# Designing a minibinder against a Bacteroidales beta-D-galactosidase

The site on this Bacteroidales beta-D-galactosidase posed a mixed chemical problem. Aliphatic and aromatic side chains lay among acidic groups and exposed strand backbone, so a helical binder had to cover greasy surface while leaving polar atoms with suitable partners. Nothing was tested at the bench: the structures and all changes in binding came from computation.

Target sequence, possibly a single domain of the enzyme: MIIDSLQNADLYYSINPYFKKAFEYLKTLNLANLAPSKTHVLGDAIIVNINEVKLKNKSDTKLEAHNKYIDIQIPLNAVESFGWKDRAECKDAEILDKEKDLQFFADKASTYFSLQAGEFVVFFPHDAHAPSVGEGVIKKIVIKILVENL

Starting design, a 76-residue minibinder: SLEEIMERNFEGLQRIARQFAAGKGGPESKEELIKTLEKIYARNFAIFYRLDPVEARRYEREFARRFDRLIARIRQ

Computed backbone of the complex, before any changes:
Amino acid sequence: MIIDSLQNADLYYSINPYFKKAFEYLKTLNLANLAPSKTHVLGDAIIVNINEVKLKNKSDTKLEAHNKYIDIQIPLNAVESFGWKDRAECKDAEILDKEKDLQFFADKASTYFSLQAGEFVVFFPHDAHAPSVGEGVIKKIVIKILVENL
Amino acid sequence: SLEEIMERNFEGLQRIARQFAAGKGGPESKEELIKTLEKIYARNFAIFYRLDPVEARRYEREFARRFDRLIARIRQ
Repeated sequence: MIIDSLQNADLYYSINPYFKKAFEYLKTLNLANLAPSKTHVLGDAIIVNINEVKLKNKSDTKLEAHNKYIDIQIPLNAVESFGWKDRAECKDAEILDKEKDLQFFADKASTYFSLQAGEFVVFFPHDAHAPSVGEGVIKKIVIKILVENL
Repeated sequence: SLEEIMERNFEGLQRIARQFAAGKGGPESKEELIKTLEKIYARNFAIFYRLDPVEARRYEREFARRFDRLIARIRQ
């Protein structure tokens, strides 16, 4: 997994051919006044979700992972904490939901970390993650980026 | 550049270690933290090699020494 600030997003344009397009789309938005939405910026290759989410206690969260997509997660207006575990270390996998590209794990996260507003984390298919840990309601962006030959 | 990405990634590992040291959650022990950081480091270097194997090879020894020092500090 990779953690940085939106101010440094251009460093990551070489990781996947769709990163540049995704982050440049975000620059067209007024991040202070976003409504919840789901936008297909480039068909199924780049999907931008803007949501308000109620944060949860660690005990109420599950590890999840994706096969087809890289996740970029961005808290916009408050601190968000995340659980993480190496997917290869997970032992209690649930059935993969192929339509949602989503697999849950009952495993305990190996660690938790926090992001400030305007920071981002990149989760690859090998990164099992438990998002939305904390208190309160926050606004966040989740970008799904199609994996291309990583 | 890939060197800049590797630098930012290493700062991310240090941040996880600092959050643990500050009691902001995370693993229950230093040993679990060390195992976690080793997994993240190894996974991220595999990505760096896929992106640019020449640059990844060029800096791998430097980042490995820096990573070993980070682990040594956690054990203290």

Two binder helices faced the target. The first reached the target's Asp4, Leu11, Tyr12 and the strand around Ser114, while the second ran past its Trp84, Asp86, Glu89 and Phe124. A script chose the swaps, all of them in the binder, and each step was made on the best design so far and compared with it.

1. Phe20Gln, in the first helix, gave a better predicted binder. The phenylalanine had made no steady contact, whereas glutamine hydrogen-bonded to the backbone of target Tyr112. Binder Gln19 also packed against target Ser114, though binder Pro27 left target Thr111. An amide can pair with strand backbone as a phenyl ring cannot, which probably explained the gain. The swap was kept.

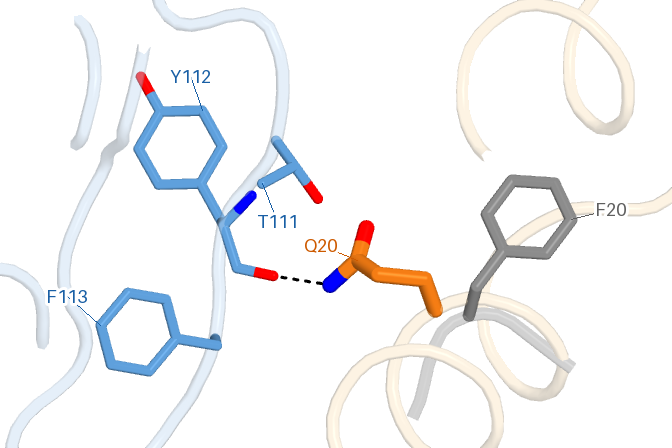
Phe20Gln beside target Thr111, Tyr112 and Phe113, with the old side chain in gray, the new one in orange and target residues in blue. Here and below, any dashes link polar atoms that lie close in one sampled model; only those that persist from model to model count as bonds in the text.

2. Ile5Pro, near the start of the first helix, ranked far worse. Isoleucine had rested on target Leu11 and Tyr12, and proline retained only Tyr12. Binder Lys39 also came off target Trp84, while binder Gln20 gained a hydrogen bond to target Thr111. Proline has a short reach and no backbone NH, so it may have both uncovered the patch and disturbed the helix. Ile5 stayed.

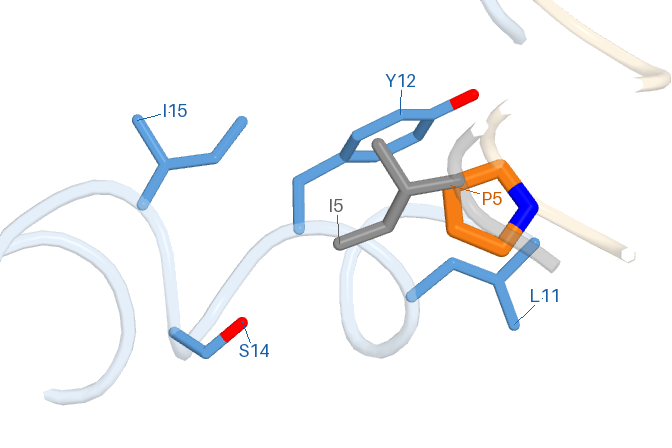
Ile5Pro with target Leu11, Tyr12, Ser14 and Ile15.

3. Glu32Ile, in the second helix, brought a predicted gain and was carried forward. Glutamate had only grazed target Ser110, while isoleucine settled against it. Removing a poorly partnered charge from the rim of the interface may have mattered more than the added packing.

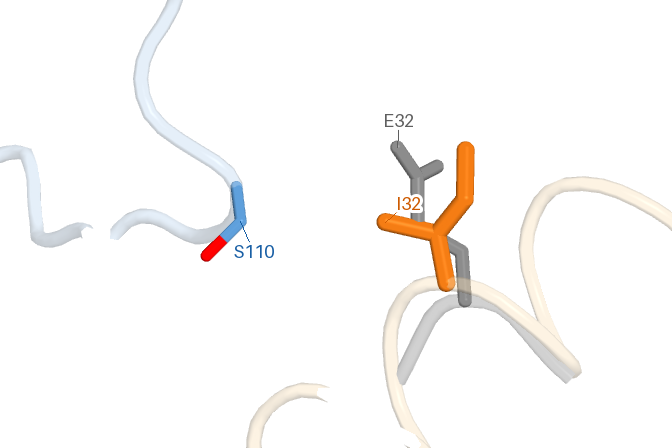
Glu32Ile next to target Ser110.

4. Gln19Glu left the ranking about where it was. Both side chains hydrogen-bonded to the backbone of target Ser114, but the packing moved from Ser114 to target Phe113, and binder Ile16 lost touch with target Met1. Amide and carboxylate can each accept a bond from a backbone NH, which may have made them interchangeable in this part of the first helix. Gln19 remained.

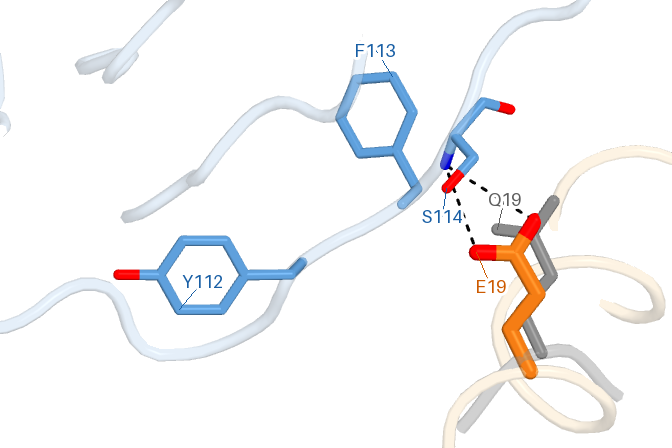
Gln19Glu alongside target Tyr112, Phe113 and Ser114.

5. Ile5Leu, Gln14Glu and Thr36Val together made no real predicted difference. Leucine held on to target Tyr12 and traded target Leu11 for target Ile15, and binder position 14 had no steady contact in either form. In the second helix, valine lay against target Trp84, Ser110 and Thr111 but lacked threonine's hydrogen bond to Ser110. Binder Lys39 left Trp84. Small gains and losses may have cancelled, and none of the swaps was kept.

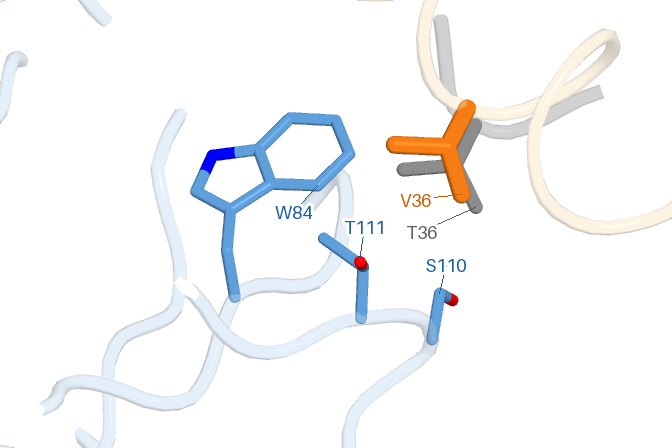
Thr36Val among target Trp84, Ser110 and Thr111.

6. With Asn44Leu, in the second helix, the design ranked better. Asparagine had hydrogen-bonded to the backbone of target Met1, whereas leucine merely brushed Met1 and neighbouring Ile2. Elsewhere, binder Asn9 gained packing on target Ile2 and a hydrogen bond to target Tyr12, while binder Ile16 left Met1. Leucine's own contacts did not explain the gain, which may have come from the helices sitting a little differently. This became the best design so far.

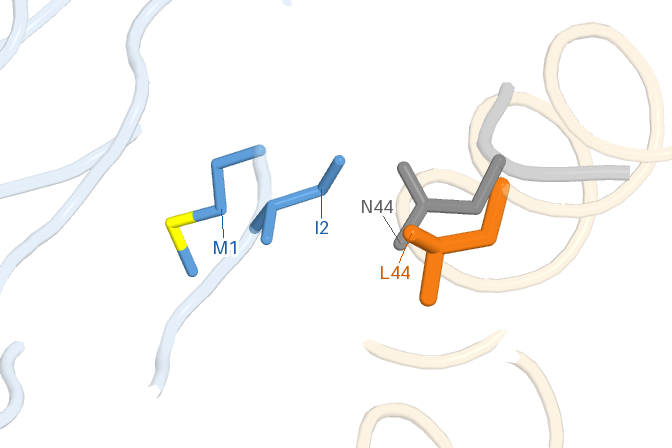
Asn44Leu near target Met1 and Ile2.

7. Arg8Lys, in the first helix, caused a large predicted loss. Arginine had lain against target Asp4 and formed a salt bridge with it. Lysine made only glancing contact with Asp4 and target Ile3, Asn8, Leu11 and Tyr12, and binder Lys39 slipped off target Trp84. Since the charge was unchanged, the site probably needed arginine's reach and its flat guanidinium group, which can offer paired hydrogen bonds to a carboxylate. Arg8 was retained.

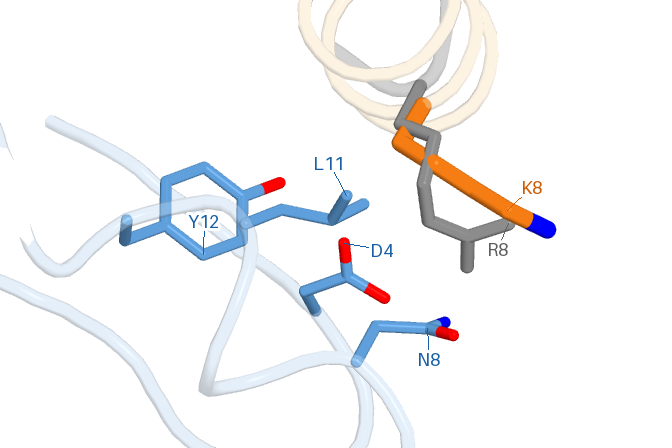
Arg8Lys with target Asp4, Asn8, Leu11 and Tyr12.

8. Glu4Ile ranked about the same and was not adopted. Old and new side chains both leaned on target Leu11 from the start of the first helix. The carbon stem of glutamate apparently covered that leucine about as well as a fully nonpolar side chain did.

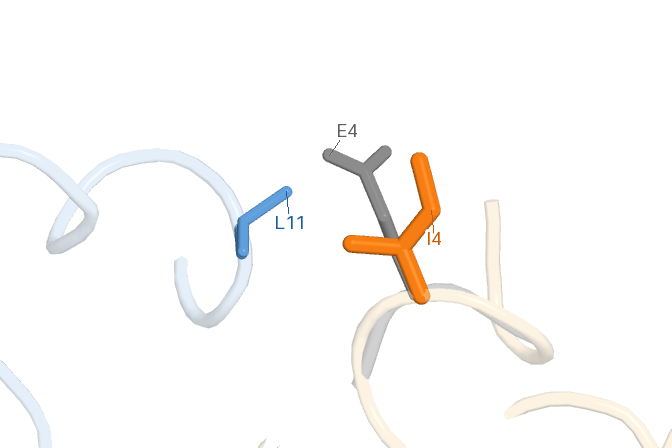
Glu4Ile against target Leu11.

9. Arg15Ile made a far poorer predicted binder. From the first helix, arginine had hydrogen-bonded to the backbone of target Ser114 and formed a salt bridge with target Glu119. The variant could not be placed on the target with confidence, so its contacts were unknown. Isoleucine can make neither interaction, suggesting that this arginine helped anchor the binder. The swap was dropped.

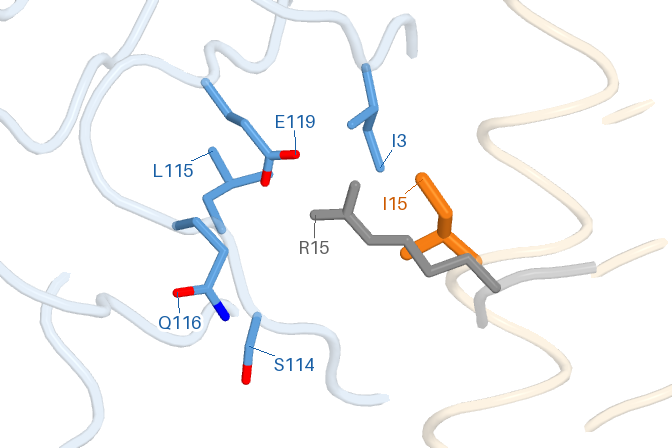
Arg15Ile with target Ile3, Ser114, Leu115, Gln116 and Glu119.

10. The combination of Glu4Arg, Thr36Ser and Phe48Tyr ranked better. Arginine packed on target Leu11 as glutamate had. Serine preserved threonine's hydrogen bonds to the side chain and backbone of target Ser110, along with packing on target Trp84 and Thr111. Neither residue at binder position 48 made steady contact. The new packing appeared elsewhere: binder Arg8 on target Leu11, binder Ile16 on target Phe113, and binder Gln19 on target Ser114. The first helix may have sat more snugly, but no single swap could be credited. All three were carried forward.

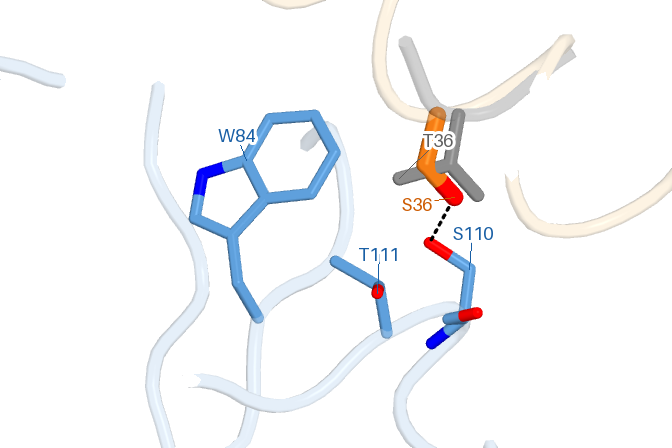
Thr36Ser beside target Trp84, Ser110 and Thr111.

11. Ile40Leu, in the second helix, was neither a predicted gain nor a loss. Leucine kept isoleucine's contact with target Trp84 and also reached target Met1. That may have been offset in the first helix, where Arg8, Asn9 and Gln19 stopped packing on the target's Leu11, Ile2 and Ser114, respectively. Ile40 stayed.

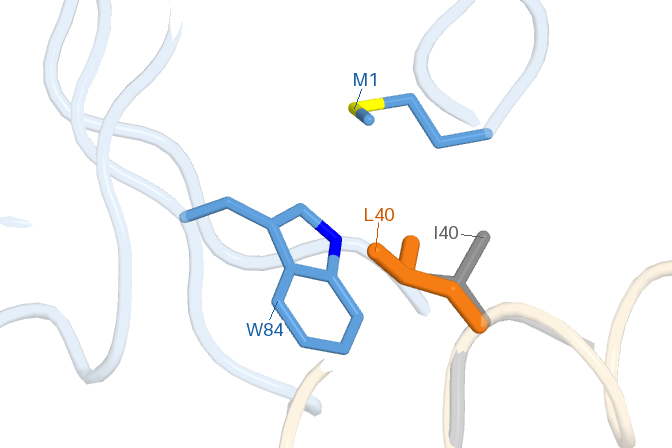
Ile40Leu with target Met1 and Trp84.

12. Ile32Ala scarcely moved the ranking and was not kept. The small alanine only skimmed target Ser110, where isoleucine had packed. That packing therefore seemed to be worth little, supporting the idea that step 3 had helped by removing the glutamate.

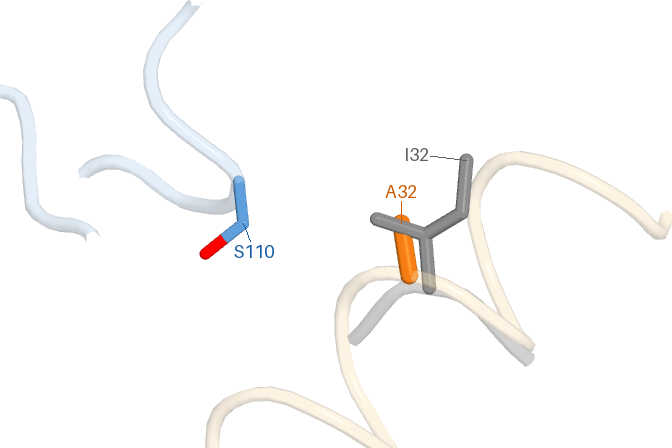
Ile32Ala next to target Ser110.

13. Ile32Met also ranked level with the best design so far. Methionine lay against target Ser110 as isoleucine had, and binder Leu44 gained packing on target Ile2. The position appeared to accept nonpolar side chains of quite different sizes. Isoleucine remained in place.

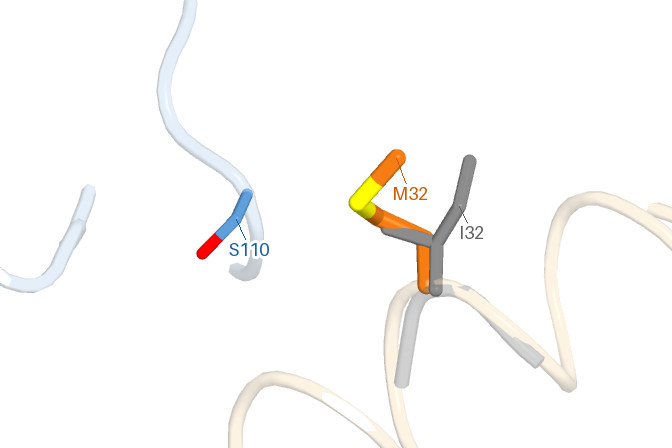
Ile32Met next to target Ser110.

14. Gln19Glu, tried on the updated design, again left predicted binding essentially unchanged. Glutamate kept the packing and backbone hydrogen bond at target Ser114, bonded to its side chain too, and packed on target Phe113. Binder Ile16 meanwhile lost Phe113. The extra bond may only have repaid that loss or the cost of partly burying a charge, and Gln19 stayed.

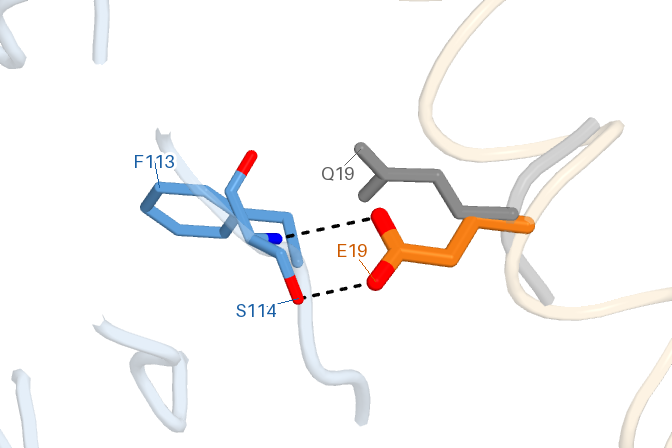
Gln19Glu alongside target Phe113 and Ser114.

15. Arg8Gln, Leu33Val and Ser36Lys together ranked far worse and were discarded. No reliable bound arrangement emerged. Binder Arg8 had packed on target Asp4 and Leu11 and formed the salt bridge to Asp4, which neutral glutamine could not replace. Binder Leu33 had hardly reached target Thr111. A long lysine may also have crowded the spot where binder Ser36 bonded to target Ser110 beside Trp84. Step 7 made the lost arginine a likely contributor, but the effects could not be separated.

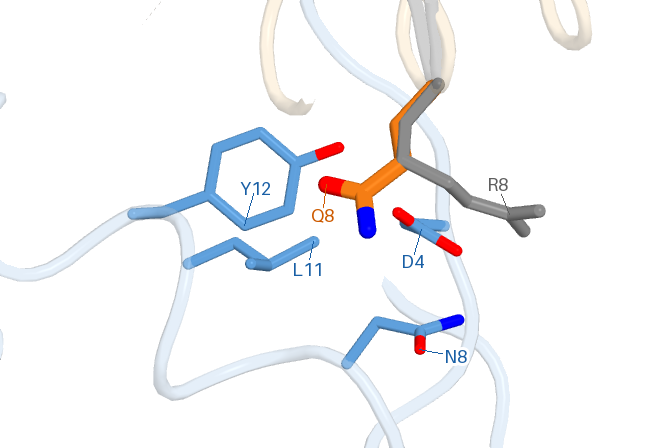
Arg8Gln, with the variant laid onto the earlier design's pose, near target Asp4, Asn8, Leu11 and Tyr12.

16. Ile40Phe produced a poorer predicted binder and was set aside. Phenylalanine kept the contact with target Trp84 and added target Met1, but binder Arg8 stopped packing on target Asp4, as did binder Gln19 on target Ser114. Leucine had reached the same residues without penalty, so the bulkier, rigid ring may have nudged the binder out of position.

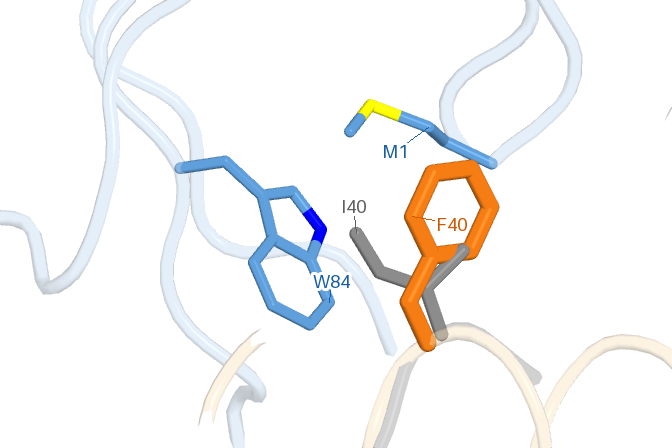
Ile40Phe with target Met1 and Trp84.

The best design overall came from step 10 and carried Glu4Arg, Phe20Gln, Glu32Ile, Thr36Ser, Asn44Leu and Phe48Tyr. It was a far better predicted binder than the starting design, and its interface was modelled with confidence.

Final design: SLERIMERNFEGLQRIARQQAAGKGGPESKEILIKSLEKIYARLFAIYYRLDPVEARRYEREFARRFDRLIARIRQ

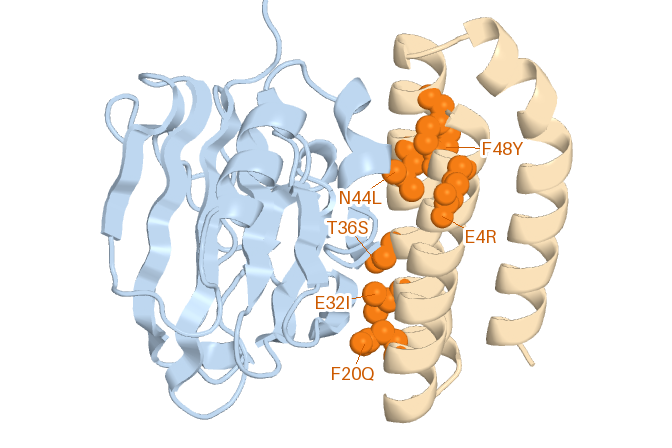
The whole final complex, with the target in pale blue, the binder in pale orange and side chains that differ from the start as orange spheres.

In the binder's first helix, the predictions favored arginine at position 8 for target Asp4, and at position 15 for target Glu119 and the Ser114 backbone. They also favored hydrogen-bonding side chains along that strand: glutamine at 20 for the target's Tyr112 backbone, and glutamine or glutamate at 19. An aliphatic residue at 5 suited the patch around target Tyr12, while position 4 was permissive.

In the second helix, they favored isoleucine or leucine at 40 against target Trp84, a small residue at 36 and a nonpolar one at 32 beside target Ser110, and leucine over asparagine at 44. Binder Lys39 and Arg43 formed salt bridges with target Glu89 and Asp86, and binder Ile47 and Leu51 covered target Phe124 and Ile15, but these positions were never varied. The predictions weighed against replacing Arg8, even with lysine, or Arg15 with a nonpolar residue, and against proline at 5, glutamate at 32 and phenylalanine at 20 or 40.